# Minibinder variants against 2-C-methyl-D-erythritol 2,4-cyclodiphosphate synthase

A polar glutamine sits among hydrophobic side chains on a β-sheet of the target, 2-C-methyl-D-erythritol 2,4-cyclodiphosphate synthase from Actinomycetes. A 66-residue minibinder lays two helices across this surface.

Target sequence: MGSVGVLIGQGFDAHRFAPAGSGRELWIAGLYWPVPDSCSEADAAKYEGIEGDSDGDVAAHALIDALLAAARLGDIGSLFGVGADAHGAGMHGIDMLQEVVAHLASNGYTPASASVAIIGNRPKIGTRRAEAEAALSAAVGCPVSVTATTTDHMGFTGHGEGIAAIANALVEKI

Starting binder: SEEARRQLVQLAAEAARYLQRKIIEVLAPEGPESGGEQGRRYHRELKQVIRDQQAYLREATDRIQQ

Predicted starting complex, target first:
Amino acid sequence: MGSVGVLIGQGFDAHRFAPAGSGRELWIAGLYWPVPDSCSEADAAKYEGIEGDSDGDVAAHALIDALLAAARLGDIGSLFGVGADAHGAGMHGIDMLQEVVAHLASNGYTPASASVAIIGNRPKIGTRRAEAEAALSAAVGCPVSVTATTTDHMGFTGHGEGIAAIANALVEKI
Amino acid sequence: SEEARRQLVQLAAEAARYLQRKIIEVLAPEGPESGGEQGRRYHRELKQVIRDQQAYLREATDRIQQ
């Protein structure tokens, strides 16, 4: 069979938020979320970033795994390593996504569409949804939709301990 | 083919809804639980859900495109 169709992958990532006062920048959905210029200490804590070797952008990481799984090229750990000395250490999720897309292309695949659902209490993704979709779509090279939801104050994400993302991707063979 | 592409888009949509439901079931347990042991349980269960789902999707995709 010489016909090439569309392949599907799903990805998932979850991480803790860094403790308040750690000074970790919040990067999610390809965007930086700065602490507002003026706000209470309690409100400022809502902008503490996500733990991880990279910037902790769970949405980008879930998309990476979805793309790699669709193309059957492994997972984020196999491409970027694990730990403080790994290739992915210190990278932003957008930069990692761009490397993944290049890796897919070198193996004869191109992204066709993708989606990511962000699960967590903060930040309020809806306030910058279009901007997030634009940033992720540019990095991936196809339309990427972004949605957000909570677990209604239940569990890991609902208690504000961390944040998760689910991604789906379709790729085509070139 | 156009039919296979349509079937795969439908499969992706159904898989996304299923995965979201399963993830929420793991992330939002009903009774009280304590400590860091809950976080480790979440990671184990979530990784298993993802592995099972990817295996299913790989097999379903291959069938649609055969």
């Amino acid at each position: 069979m010489g016909s090439v169709g569309v392949l599907i992958g799903q990805g998932f990532d979850a991480h803790r938020f860094a403790p308040a006062g750690s000074g970790r920048e919040l990067w999610i959905a390809g965007l930086y979320w700065p602490v507002p210029d003026s706000c209470s200490e309690a409100d400022a804590a809502k902008y503490e970033g996500i733990e991880g070797d990279s910037d902790g952008d769970v949405a980008a990481h879930a998309l990476i795994d979805a793309l790699l799984a669709a193309a059957r090229l492994g997972d984020i750990g196999s491409l970027f390593g694990v730990g403080a000395d790994a290739h992915g250490a210190g990278m932003h999720g957008i930069d990692m996504l761009q490397e993944v897309v290049a890796h897919l292309a070198s193996n004869g695949y191109t992204p066709a569409s993708a989606s990511v659902a962000i699960i967590g209490n903060r930040p309020k993704i809806g306030t910058r949804r279009a901007e997030a979709e634009a940033a992720l779509s540019a990095a991936v090279g196809c339309p990427v939709s972004v949605t957000a939801t909570t677990t209604d104050h239940m569990g890991f994400t609902g208690h504000g301990e961390g944040i998760a993302a689910i991604a789906n991707a379709l790729v085509e063979k070139i | 083919s156009e039919e296979a592409r349509r079937q795969l888009v439908q499969l992706a949509a159904e898989a996304a809804r299923y995965l979201q439901r399963k993830i929420i079931e793991v992330l939002a347990p009903e009774g009280p639980e304590s400590g860091g042991e809950q976080g480790r349980r979440y990671h184990r269960e979530l990784k298993q859900v993802i592995r099972d789902q990817q295996a299913y999707l790989r097999e379903a995709t291959d069938r649609i495109q055969q």

Every structure and effect described here comes from computational prediction, and none is measured. Each variant mutates the working design, the best binder so far, and replaces it only by improving on it.

## 1. Gln65Leu

The Gln65Leu mutation leaves the binder's predicted affinity about the same. At the end of helix 2, glutamine hydrogen-bonds to the backbone of target Gly5 and Val6, whereas leucine rests against target Val4. The hydrophobic contact seems an even trade for the polar ones, and Gln65 stays.

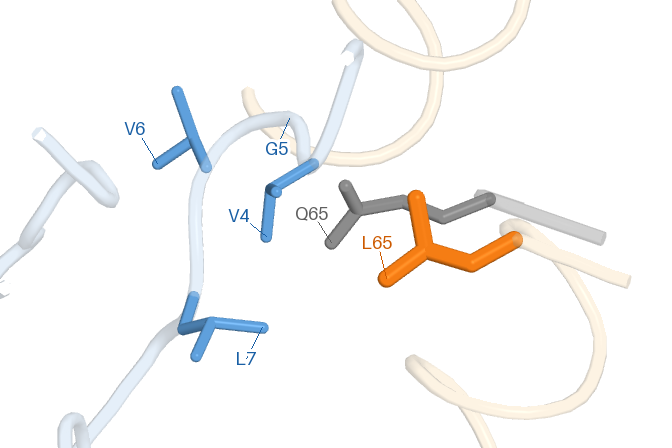
Gln65Leu near target Val4, Gly5 and Val6, with the old side chain gray, the new one orange and target residues blue. Only one of the repeated predictions is pictured each time, with dashes for its possible hydrogen bonds; the text follows the consensus of the predictions, so the two can differ.

## 2. Thr61Val

The Thr61Val variant keeps its modelled affinity. This helix 2 position shifts from target Leu7 to Ile8. Binder Gln54 gains a backbone hydrogen-bond partner in target Ile8, while binder Asp62 loses its salt bridge to target Arg72, so the changes may cancel.

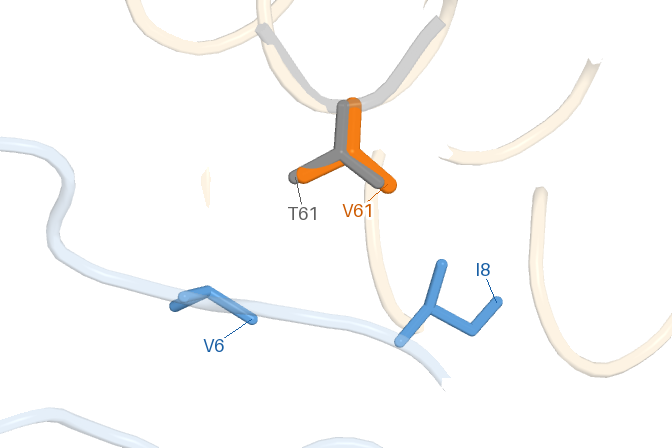
Thr61Val beside target Val6 and Ile8, with the old binder overlaid on the new pose.

## 3. Leu57Phe

Predicted affinity for Leu57Phe goes down. Leucine on helix 2 lies against target Ile8 and Gln10. The ring may be too bulky there, but the variant cannot be placed reliably, so its contacts offer no explanation.

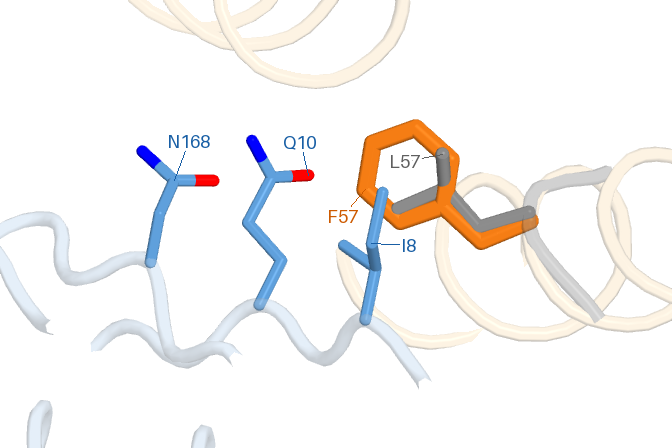
Leu57Phe with target Ile8, Gln10 and Asn168.

## 4. Val9Phe + Leu46Ile + Ile50Lys

With Val9Phe + Leu46Ile + Ile50Lys, predicted binding holds steady. On helix 1, Phe9 reaches target Ser113 and Leu170, where valine only grazes the latter. On helix 2, Ile46 keeps leucine's contact with target Phe12, while Lys50 exchanges packing on that ring for a salt bridge to target Asp65. The individual effects cannot be separated, and none of the mutations is kept.

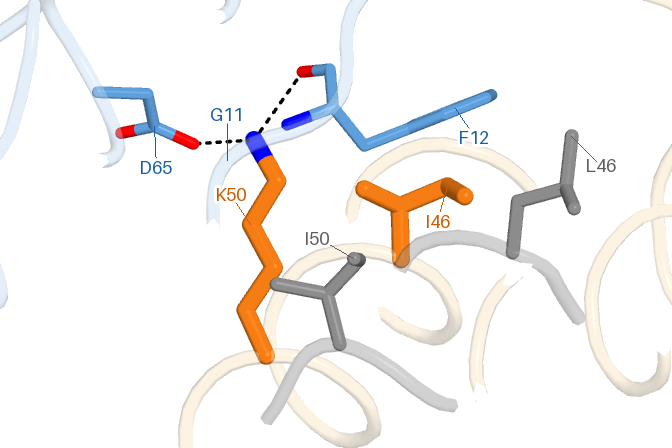
Ile50Lys and Leu46Ile with target Gly11, Phe12 and Asp65.

## 5. Ala15Gly

The computed outcome of Ala15Gly is flat for binding. This helix 1 residue hydrogen-bonds to target Gln10 through its backbone, which glycine also does. The methyl group appears dispensable, though Ala15 stays.

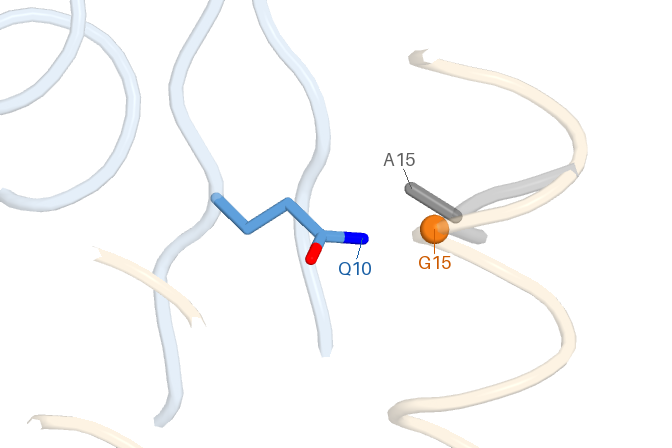
Ala15Gly beside target Gln10.

## 6. Gly39Ile

The Gly39Ile mutation increases the binder's predicted affinity. Glycine on helix 2 has no stable partner, whereas isoleucine reaches target Arg16 and Phe156, probably covering otherwise exposed surface. Neighboring binder Gln38 also gains a hydrogen bond to the backbone of target Phe156. Ile39 joins the working design.

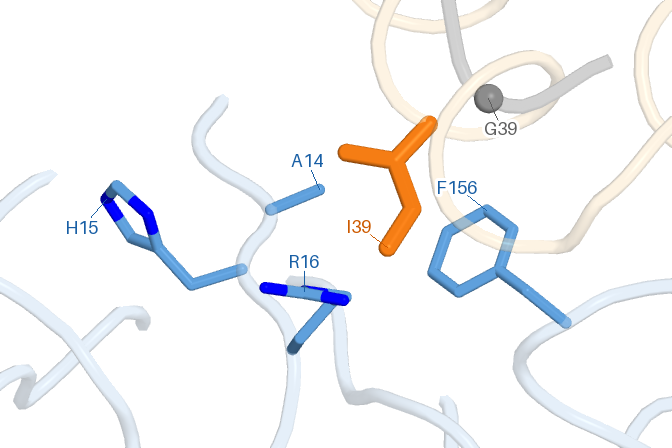
Gly39Ile with target Ala14, His15, Arg16 and Phe156.

## 7. Leu8Phe

The Leu8Phe variant is predicted to lose affinity. Leucine on helix 1 sits against target Val6, while the ring meets target Val4 and Ile8 instead. Farther along the interface, binder Gly35 and Gln38 lose hydrogen bonds, suggesting that the added bulk shifts how the binder sits.

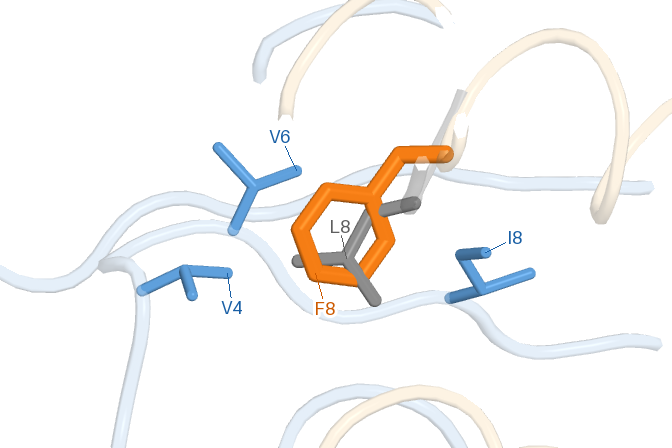
Leu8Phe among target Val4, Val6 and Ile8.

## 8. Arg58Asn

Predicted affinity for Arg58Asn goes up sharply. Arginine on helix 2 holds a positive charge close to target Arg72, and asparagine keeps the packing while presumably relieving the repulsion. A backbone hydrogen bond also forms between binder Ala28 and target Gly155. Asn58 is carried forward.

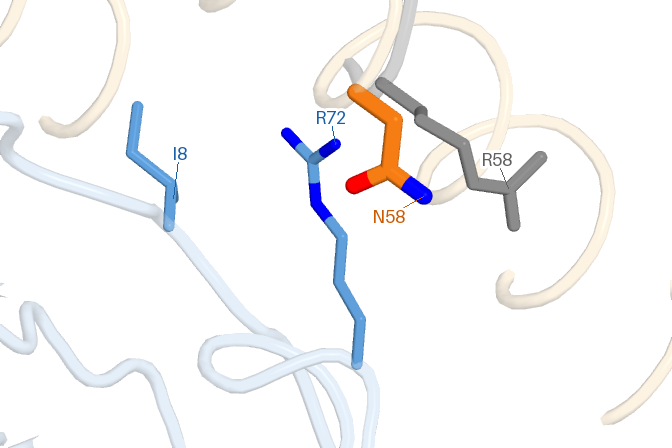
Arg58Asn with target Ile8 and Arg72.

## 9. Leu46Tyr

With Leu46Tyr, modelled binding deteriorates greatly against the working design. Leucine presses on target Phe12, but tyrosine finds no lasting contact. Since isoleucine retains that packing in variant 4, the space seems suited to an aliphatic side chain and too tight for a phenol ring.

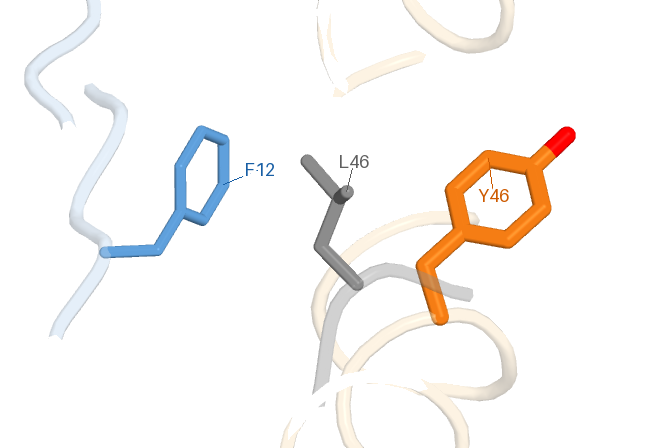
Leu46Tyr beside target Phe12.

## 10. Gln54Ser

The computed outcome of Gln54Ser is strongly negative for binding. From helix 2, glutamine hydrogen-bonds to the backbone of target Ile8 and Gln10 and leans on Ala69. Serine only brushes target Ala69 and is probably too short to reach the strand.

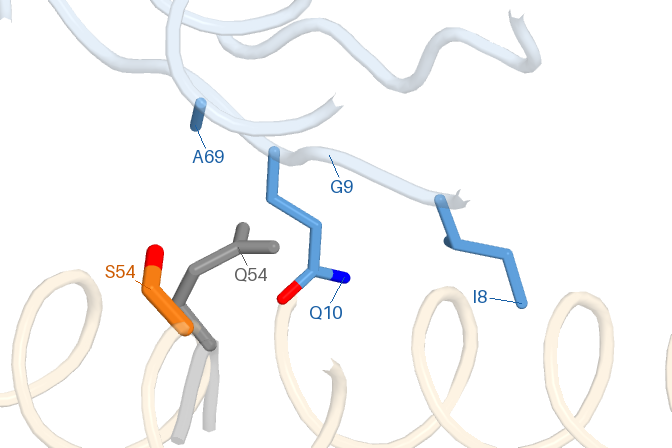
Gln54Ser with target Ile8, Gly9, Gln10 and Ala69.

## 11. Asn58Gln

The Asn58Gln mutation greatly decreases the binder's predicted affinity. Packing against target Arg72 gives way to glancing contacts, and binder Leu11, Ala12 and Ala15 lose their hold on target Ile8 and Gln10. Both amides are neutral, so removing charge cannot be the whole story here, and length probably matters too.

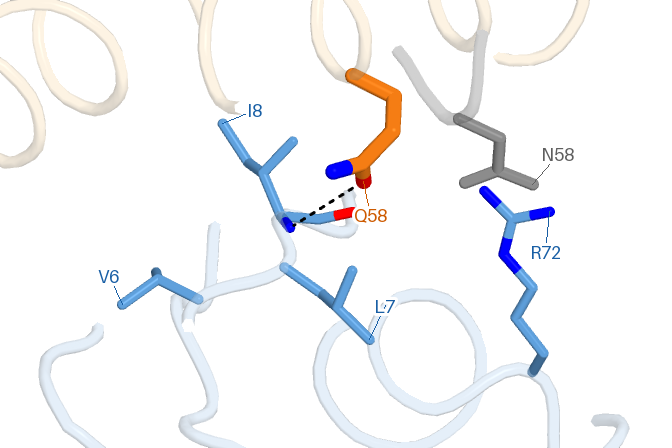
Asn58Gln with target Val6, Leu7, Ile8 and Arg72.

## 12. Ala16Met

The Ala16Met variant keeps its expected affinity. Alanine on helix 1 hardly reaches target Gln10 and Asn168, while methionine extends across target Ile166, Ala167 and Asn168. The contacts do not explain why this extra packing brings no benefit, and Ala16 stays.

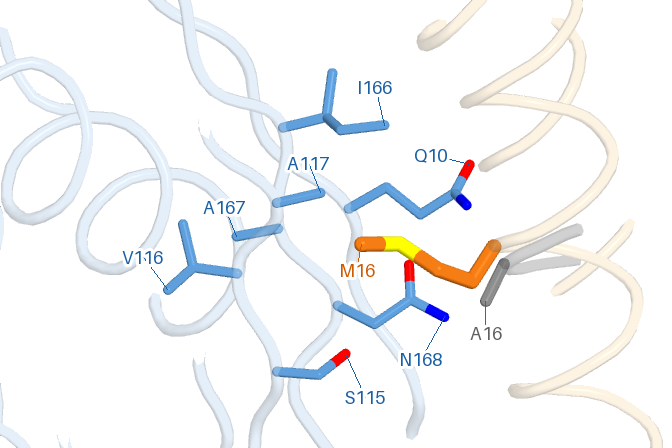
Ala16Met near target Gln10, Ile166, Ala167 and Asn168.

## 13. Leu19Asn

Predicted affinity for Leu19Asn falls steeply. Leucine on helix 1 spans target Gln10 and Ile166. Asparagine hydrogen-bonds to the glutamine but leaves the isoleucine, and the polar bond apparently cannot repay the lost hydrophobic packing.

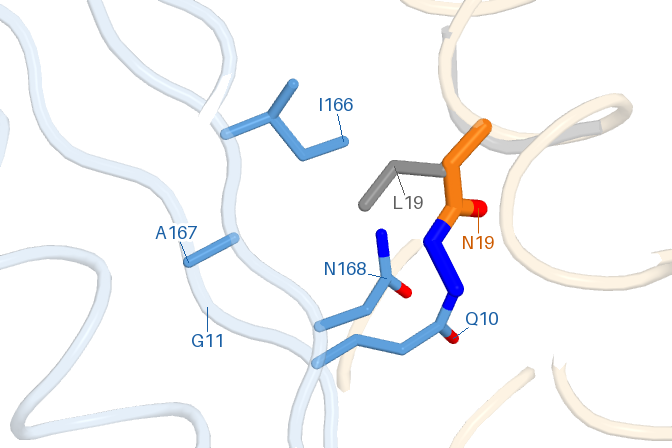
Leu19Asn near target Gln10, Gly11 and Ile166.

## 14. Ala15Leu

With Ala15Leu, predicted binding is far weaker than in the working design. The backbone hydrogen bond to target Gln10 disappears, and leucine makes only slight contact in return. Binder Leu11 and Leu19 also lose packing on that strand, as though the larger side chain props helix 1 away.

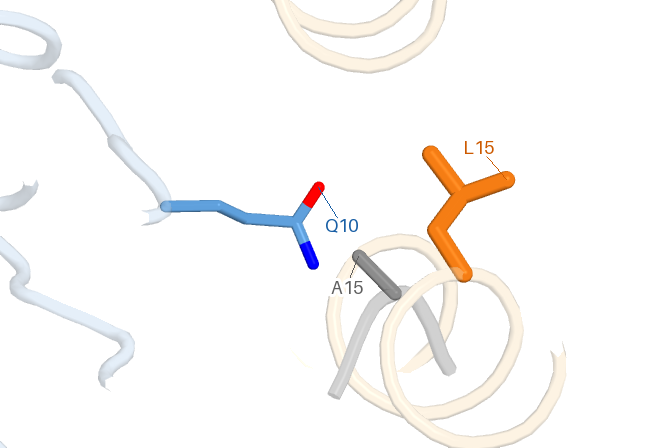
Ala15Leu beside target Gln10.

## 15. Ala15Thr

The computed effect of Ala15Thr on binding is strongly negative. The backbone bond to target Gln10 survives, but binder Gln20 loses target Ile166 and binder Ala28 loses target Gly155. With glycine tolerated and leucine disfavored, the likeliest reading is that position 15 has room for little more than a methyl group.

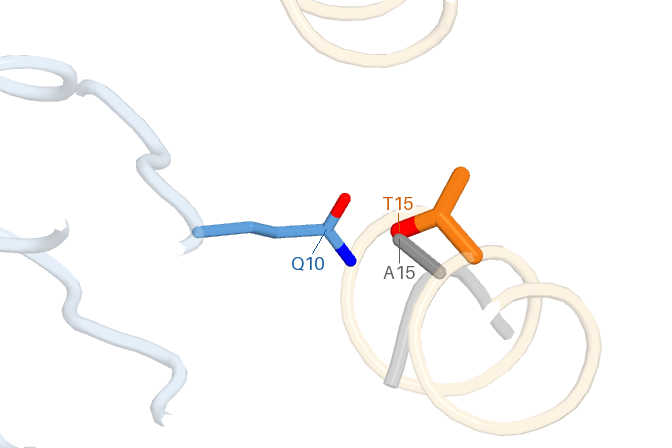
Ala15Thr beside target Gln10.

## 16. Leu8Val + Tyr42Ala

The Leu8Val + Tyr42Ala pair increases the binder's predicted affinity. Valine settles against target Val6 and Ile8, which leucine only skims in the working design. On helix 2, Ala42 gives up most of tyrosine's contact with target Phe156, while binder Gln38 gains packing and a hydrogen bond there. Smaller side chains may let the helices seat better, but neither mutation can be credited alone. Both are carried forward.

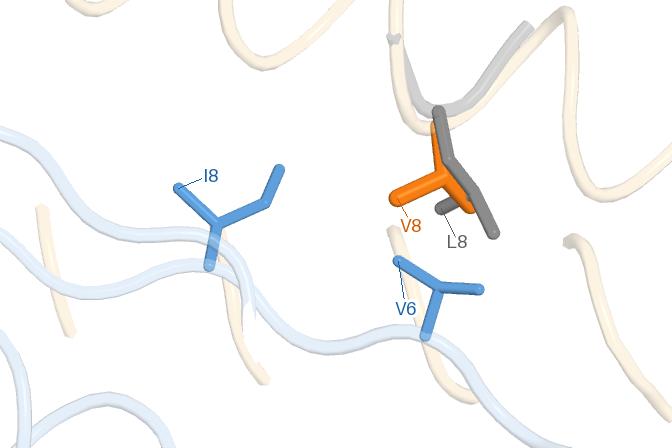
Leu8Val with target Val6 and Ile8.

## 17. Ile23Ala + Pro29Val + Leu57Met

The Ile23Ala + Pro29Val + Leu57Met variant gains modelled affinity. On helix 1, Ala23 keeps target Ile166 but releases Phe12. In the loop, Val29 only grazes target Gly155, as proline does. Met57 retains leucine's contacts with target Ile8 and Gln10, perhaps flexing where phenylalanine cannot. Binder Ile24, Leu27 and Ala42 gain packing on target Ile119, Ala164 and Phe156, respectively. The gain belongs to the set, and all three mutations are kept.

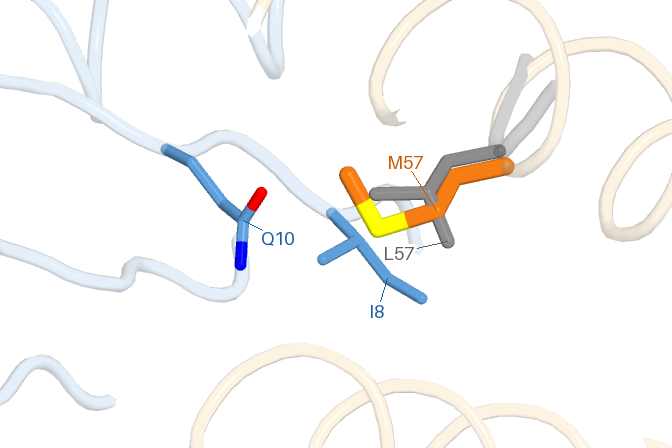
Leu57Met with target Ile8 and Gln10.

## What this target wants from a binder

The best design overall is variant 17, carrying Leu8Val + Ile23Ala + Pro29Val + Gly39Ile + Tyr42Ala + Leu57Met + Arg58Asn. It is predicted to bind far better than the start, and its interface is modelled with confidence.

Final binder: SEEARRQVVQLAAEAARYLQRKAIEVLAVEGPESGGEQIRRAHRELKQVIRDQQAYMNEATDRIQQ

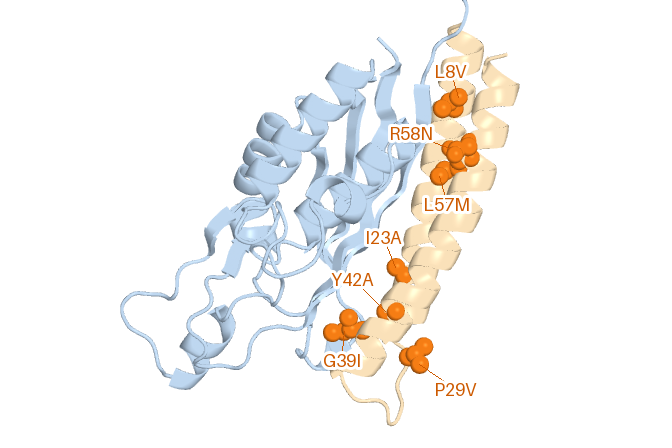
The whole final complex, with the target pale blue, the binder pale orange and side chains that differ from the start as orange spheres.

The predictions favor a close fit around target Gln10. That means a very small residue at binder position 15, hydrophobic leucine at 19 to cover target Ile166, and glutamine at 54 to reach the strand's backbone.

On either side, they favor aliphatic packing: binder Val8 against target Val6 and Ile8, leucine or methionine at 57 against target Ile8 and Gln10, Leu46 against target Phe12, and Ile39 against target Arg16 and Phe156. Support for Val8 and Met57 comes only from combined mutations. Opposite target Arg72, short, neutral asparagine is preferred at binder position 58.

In the binder, the predictions argue against aromatic rings at 8, 46 and 57, side chains larger than alanine at 15, short polar replacements at 19 and 54, and arginine or glutamine at 58. Extra contact alone, as with methionine at 16, need not improve predicted binding.